Designing a nanobody against a Paenibacillus response regulator receiver protein

How do you grip a surface that is part oily, part charged and part bare backbone? That is the problem posed by this site on a response regulator receiver protein from Paenibacillus, where a strand, a polar loop and a largely hydrophobic stretch of helix lie together. Covering nonpolar atoms is generally favorable, but polar groups that lose their water need new partners. Every statement about binding here rests on calculations made on modelled structures, and neither the structures nor the outcomes were measured.

The target sequence: MEKQQDTILISAPTKAGEAFIRQLLLREIPFAVLANNPAEGERASRLGCKDVIMIDTRDEQTWVLPERPIGKVFLFENSLNLCCRYLRICRTWTSASIYVITNSGNPRLIYRGLGADVVLHTNHDRVDFLIAALLD

The starting nanobody: EVQLVESGGGVVQPGGSLRLSCAASGFTISDNNMYWYRQAAGIERELIAAIGTGGETLYVDSVKGRFTISRDNSENTMYLQMNSLRAEDTGLYYCATNIKRPGERAKNYWGQGTLVTVSS

Residues are numbered sequentially along each chain, with no antibody numbering scheme. In the starting model, binder T57, Y59 and D61 make backbone hydrogen bonds with target N123, H121 and V119, respectively. Binder N33, Y35, E56 and L58 gather around target F129, while CDR3 reaches target A132. Each mutant is made from, and compared with, the best design so far, which we call the working design.

What does N98→Y do? In the binder's CDR3, this asparagine rests against target A132.

Prediction: The mutant is a poorer predicted binder and is set aside. The tyrosine contacts target L135 in place of A132, which suggests that a bulky ring does not settle where the asparagine sits.

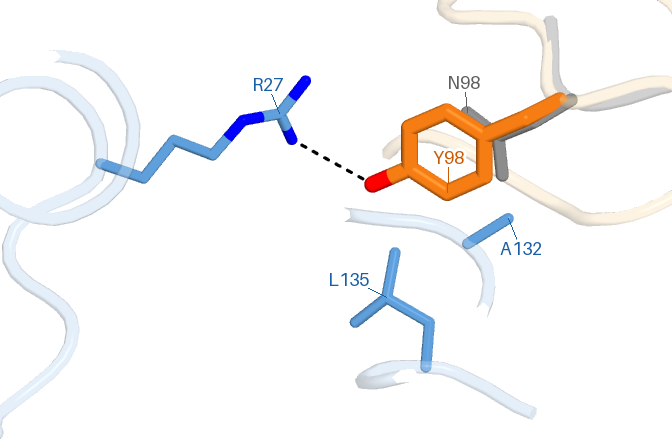
N98→Y, with the old side chain in gray, the new one in orange, and target R27, A132 and L135 in blue. Throughout, dashed lines are the polar contacts of just the one model drawn; the discussion ignores those that don't recur across predictions.

Binder N108, also in CDR3, only grazes target D136. What would you expect from N108→W?

Prediction: By the model, this mutant is far more likely to bind, and it becomes the working design. The tryptophan lies against target A132 and A133 and hydrogen bonds to D136. Elsewhere, binder A50 now meets target F129, and binder E56 comes near the like charge of target D128. An indole probably suits this spot because its broad face covers small alanines while its NH serves the aspartate.

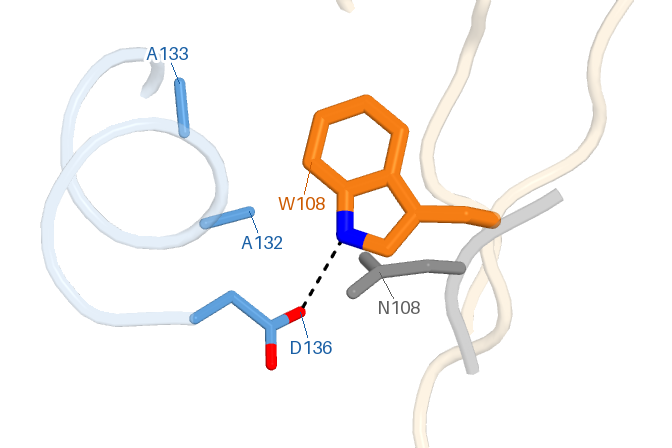
N108→W beside target A132, A133 and D136.

With W108 in place, what follows from N98→G, which removes the binder side chain touching target A132?

Prediction: It scores far below the working design. Glycine keeps no stable contact with the target, and its backbone freedom may also loosen CDR3.

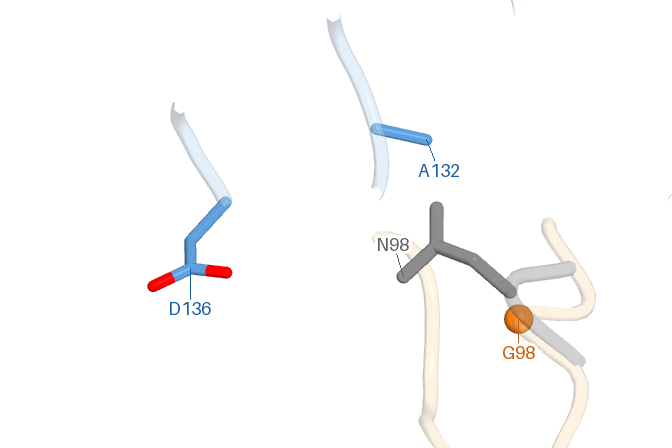
N98→G with target A132 and D136.

In CDR2, binder E56 lies against target H124, R126 and F129, forming a salt bridge with R126 but sitting close to the negative D128. How does the uncharged replacement E56→L fare?

Prediction: The mutation is predicted to impair binding severely. The model finds no reliable placement for this nanobody, so new contacts cannot be described. Losing the salt bridge plausibly costs more than relieving the repulsion returns.

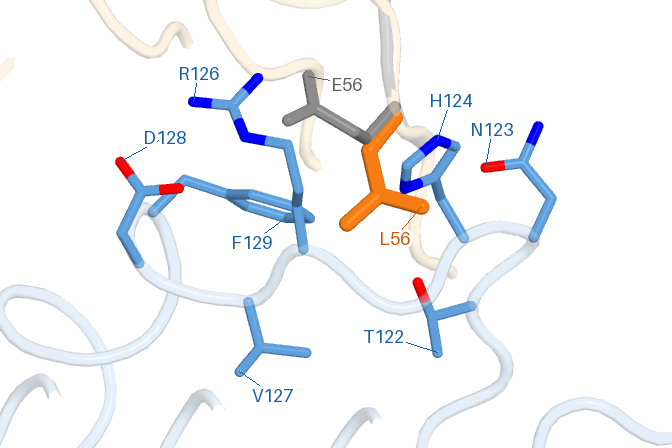
E56→L laid onto the earlier design's pose, near target H124, R126, D128 and F129.

What about T53→A, at a CDR2 threonine that just brushes target R126?

Prediction: The two designs score about level, and T53 stays. Alanine has no lasting target contact, and the threonine apparently had little to lose.

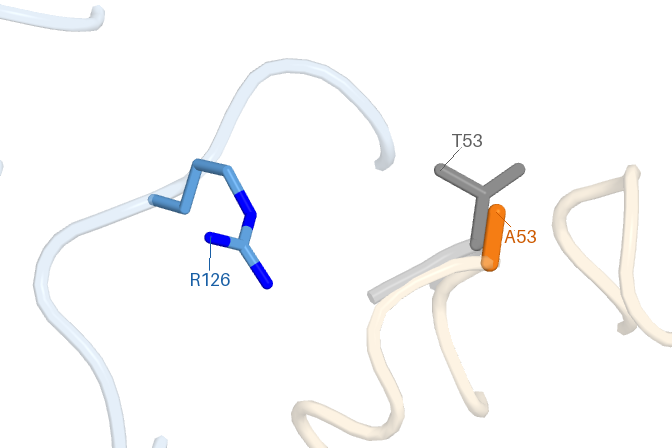
T53→A next to target R126.

Binder W108 covers target A132 and A133 and hydrogen bonds to D136. What happens with a different aromatic ring, W108→F?

Prediction: This mutant is inferior by the score, so tryptophan remains. Phenylalanine still touches both alanines but cannot donate the hydrogen bond. That bond, perhaps together with the larger ring, seems to be part of what tryptophan contributes.

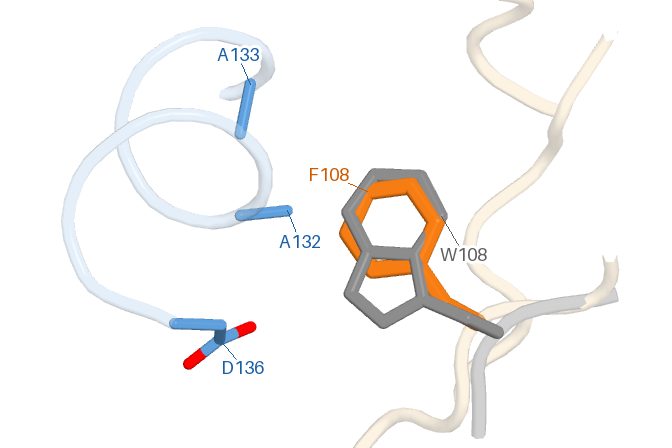
W108→F with target A132, A133 and D136.

Suppose binder E56, the salt-bridge partner of target R126, becomes short and branched. Where does E56→V land?

Prediction: It is a much poorer predicted binder. Valine keeps contact with target H124 and F129, but the salt bridge is gone, and new hydrogen bonds from binder T53 to R126 do not make up the difference. Taken with the leucine result, this suggests that the negative charge matters here.

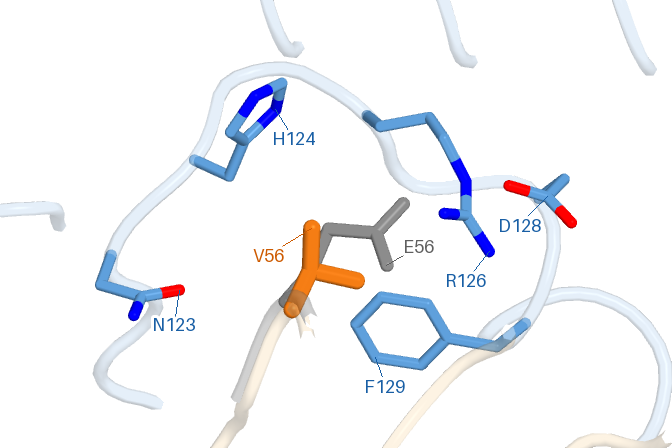
E56→V among target H124, R126, D128 and F129.

In the working design, CDR2 residue L58 touches the hydrophobic target residues L120, F129 and L130. What comes of shortening it, L58→A?

Prediction: The mutation is predicted to improve binding, and A58 joins W108 in the working design. Alanine contacts target T122, F129 and L130, while both this position and binder V60 let go of target L120. A smaller side chain may let the neighboring backbone sit more comfortably against the target strand, though the contacts alone do not establish why it helps.

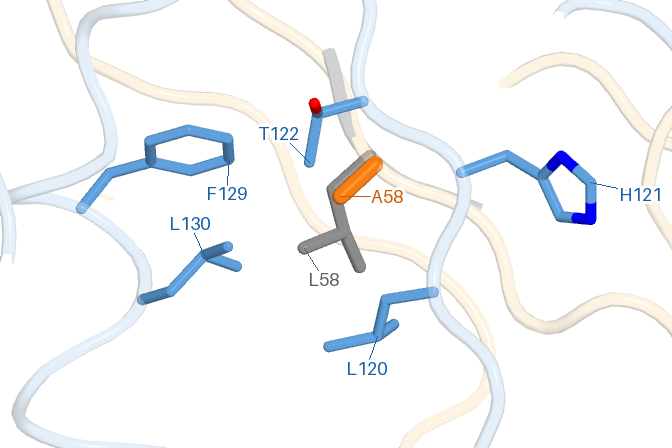
L58→A with target L120, T122, F129 and L130.

Now turn to CDR1, where binder N33 leans on target F129. How does N33→Y compare?

Prediction: It is about as likely to bind, by the model, and is not adopted. The tyrosine keeps F129 and both touches and hydrogen bonds to target D128. Binder L47 also meets target L120, and binder G55 gains a backbone hydrogen bond to target N123. The cost of taking water from polar groups may offset these additions.

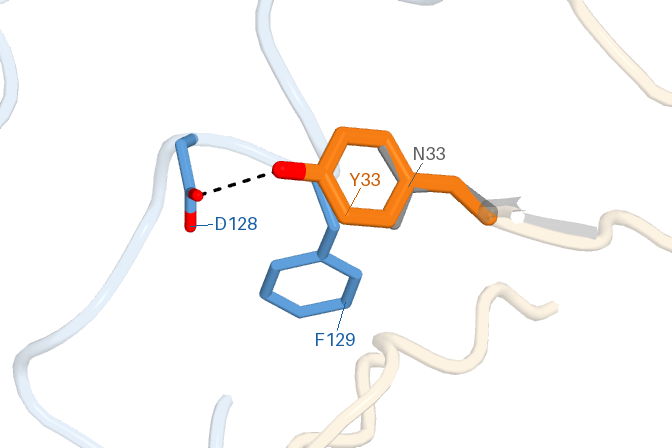
N33→Y beside target D128 and F129.

Binder N98 sits against target A132, with the acidic D136 nearby. What does a positive charge do in N98→K?

Prediction: Predicted binding is essentially unchanged, so N98 stays. Lysine exchanges the A132 contact for a salt bridge with D136, and binder D61 picks up target R108. The trade appears even, which suggests that losing A132 cannot by itself explain the tyrosine and glycine results.

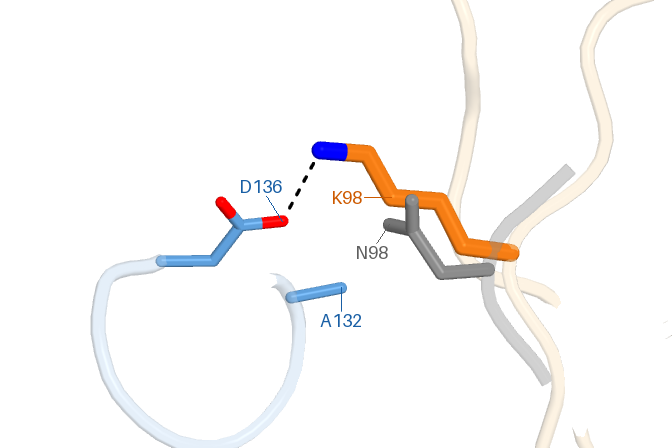
N98→K with target A132 and D136.

CDR2 residue I51 has only a glancing contact with target F129. What is the effect of I51→V?

Prediction: The mutant is neither superior nor inferior by the score and is not kept. Valine remains at the fringe of F129, and binder A58 loses its contact with target T122. Position 51 seems to contribute little directly.

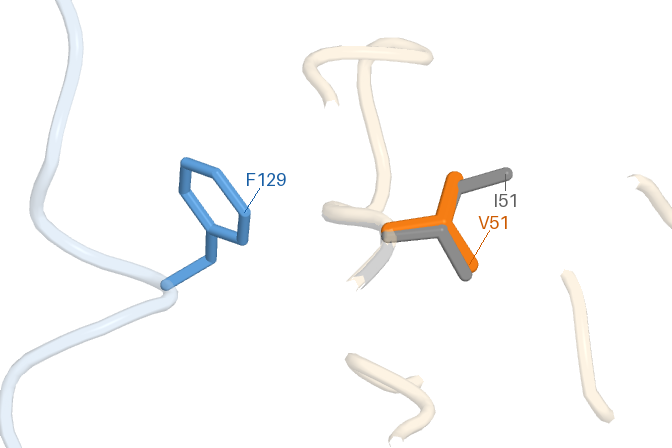
I51→V near target F129.

Binder T57 in CDR2 hydrogen bonds to target N123 through both backbone and side chain. What if T57→S takes away its methyl group?

Prediction: The result is a comparable predicted binder, and T57 is retained. Serine preserves the same hydrogen bonds, and binder W108 now also presses against target D136. The backbone and hydroxyl, common to both residues, probably do the work.

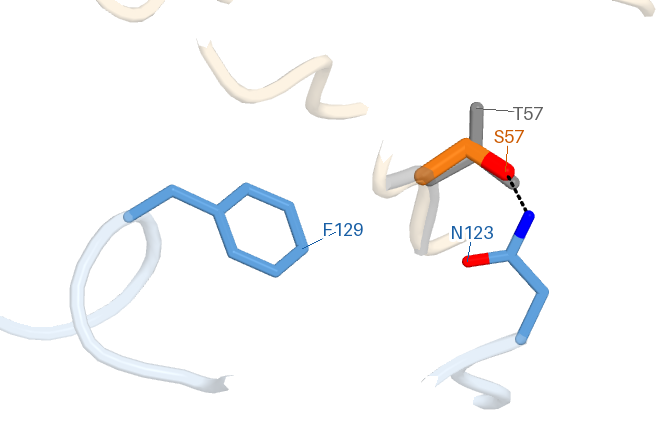
T57→S with target N123 and F129.

Binder G52 in CDR2 scarcely reaches target F129. What happens when G52→M gives it a long, flexible side chain?

Prediction: The mutant scores far below the working design. Methionine contacts target R126 and F129, but its surroundings shift. Binder N33 leaves F129 to hydrogen bond with target D128, and binder Y35 rests against F129 but loses its hydrogen bond to that residue's backbone. Binder E56 is also no longer close to D128. The added bulk likely disturbs the fit around F129.

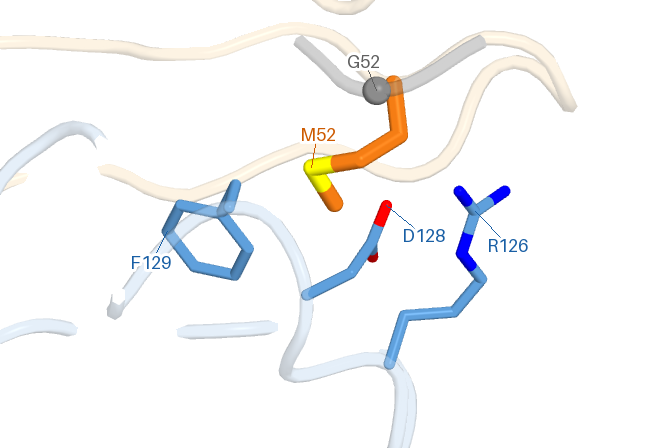
G52→M with target R126, D128 and F129.

Binder A50, also in CDR2, already touches target F129. How would you rate A50→W, which offers ring against ring?

Prediction: By the model, it is far less likely to bind. Tryptophan does contact F129, but binder N33 again moves from F129 to target D128, and binder Y35 trades its hydrogen bond to the F129 backbone for simple contact. A new hydrogen bond from binder T53 to target R126 does not compensate. There appears to be too little room for so large a ring.

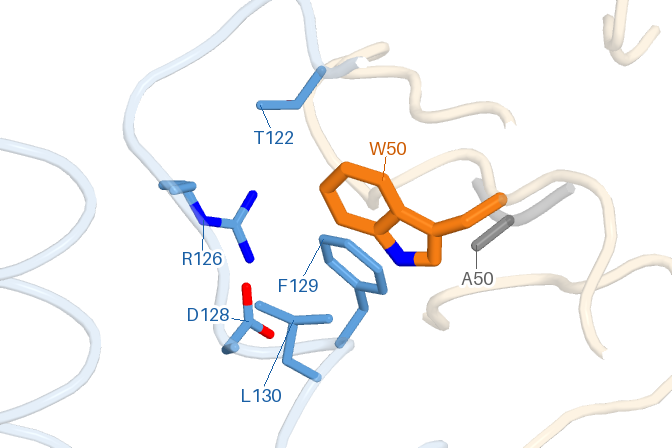
A50→W among target T122, R126, D128, F129 and L130.

Proline restricts the backbone. What does N98→P do to the CDR3 position that touches target A132?

Prediction: It scores on a par with the working design, which keeps N98. Proline holds the A132 contact, and binder W108 adds close contact with target D136. Since proline and lysine are both tolerated, the amide seems dispensable, and the trouble with glycine may be its flexibility or its lack of any side chain.

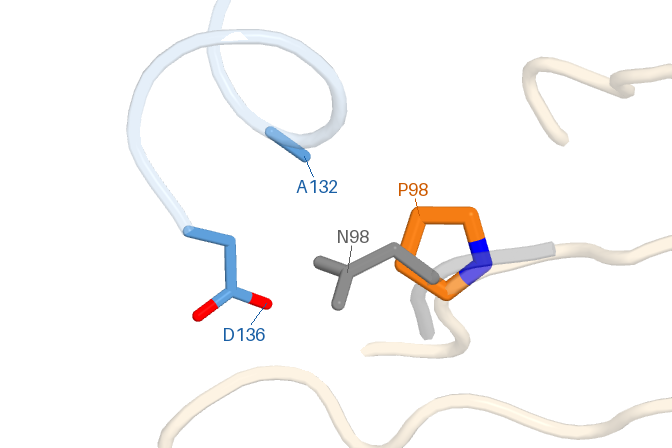
N98→P beside target A132 and D136.

Return to binder G52, at the edge of target F129. How does a branched side chain behave in G52→L?

Prediction: This mutant is greatly inferior by the score. Leucine reaches target R126 and F129, and binder T53 hydrogen bonds to R126. As with methionine, however, binder N33 gives up F129 for target D128, and binder Y35 loses its bond to the F129 backbone. The repeated pattern points to crowding.

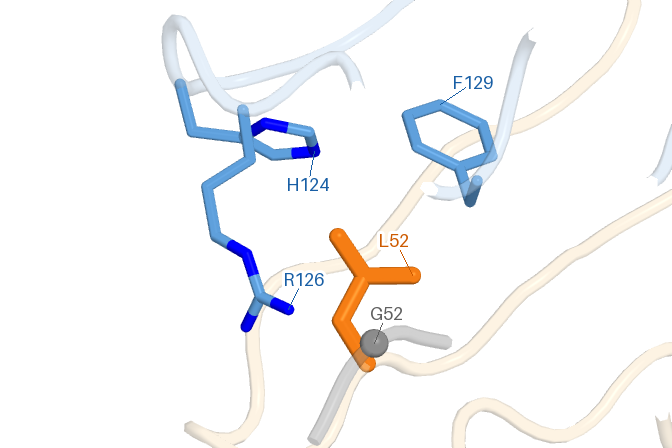
G52→L with target H124, R126 and F129.

Binder R105 in CDR3 has no consistent contact with the target. What does R105→P bring?

Prediction: It leaves predicted binding about where it was and is not carried forward. Proline does not engage the target either, so neither the charge nor the backbone freedom here seems important to the interface.

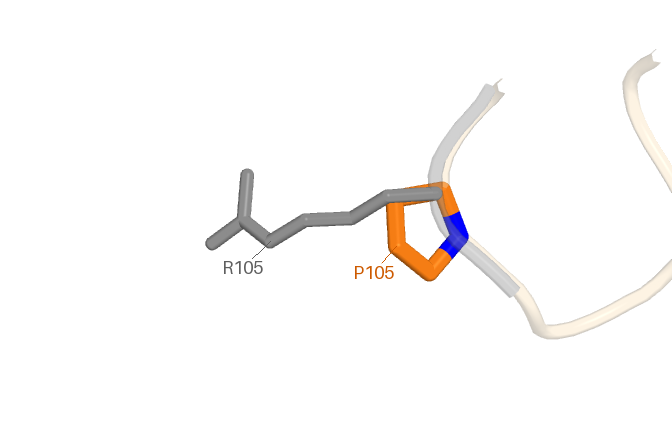
R105→P, with no target residue close enough to be drawn.

In CDR2, binder Y59 pairs its backbone with that of target H121. What is your guess for Y59→F, which removes the ring's hydroxyl?

Prediction: The mutant is an equivalent predicted binder, and Y59 stays. The backbone hydrogen bond persists, and binder D61 gains contact with target R108. A bond made through the main chain presumably has no need of that hydroxyl.

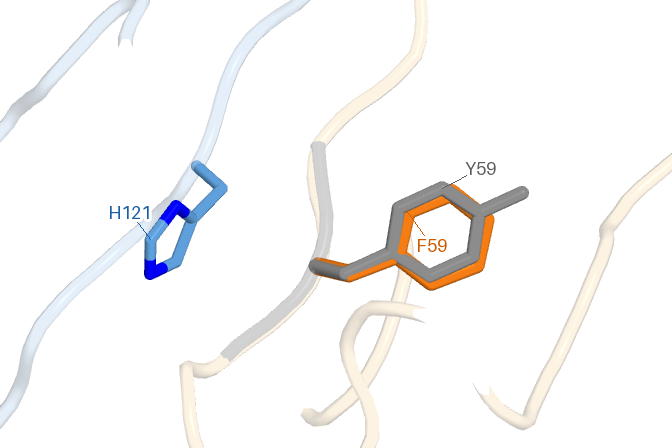
Y59→F next to target H121.

The best design overall carries L58→A and N108→W. It scores far above the starting nanobody, and its interface is modelled with confidence.

Its sequence: EVQLVESGGGVVQPGGSLRLSCAASGFTISDNNMYWYRQAAGIERELIAAIGTGGETAYVDSVKGRFTISRDNSENTMYLQMNSLRAEDTGLYYCATNIKRPGERAKWYWGQGTLVTVSS

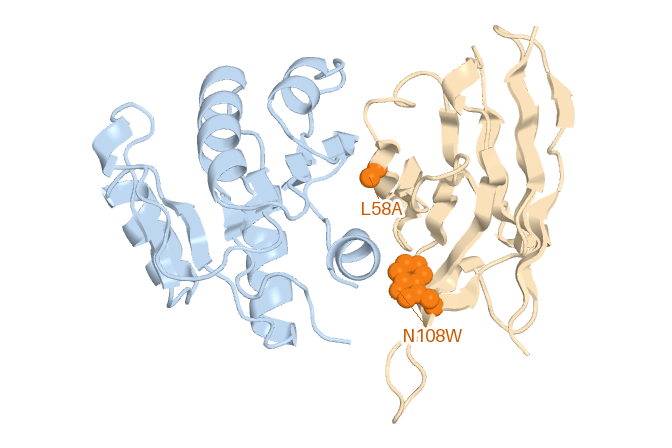
The whole final complex, with the target in pale blue, the binder in pale orange, and the changed side chains A58 and W108 as orange spheres.

So what does this target want from a binder? The predictions favor backbone pairing from binder T57, Y59 and D61 to target N123, H121 and V119, with serine acceptable at 57 and phenylalanine at 59. They favor glutamate at binder position 56, opposite target R126, despite the nearby D128. At binder position 108 they favor tryptophan, which both covers target A132 and A133 and hydrogen bonds to D136.

Around target F129, the predictions favor small binder residues, namely A50, G52 and A58, with N33 touching F129 and Y35 bonded to its backbone. Binder position 98 accepts asparagine, lysine or proline. The changes to avoid, by the model, are bulk at 50 or 52, a hydrophobic replacement for E56, and glycine or tyrosine at 98. Judge any added contact by what it displaces, especially around target F129.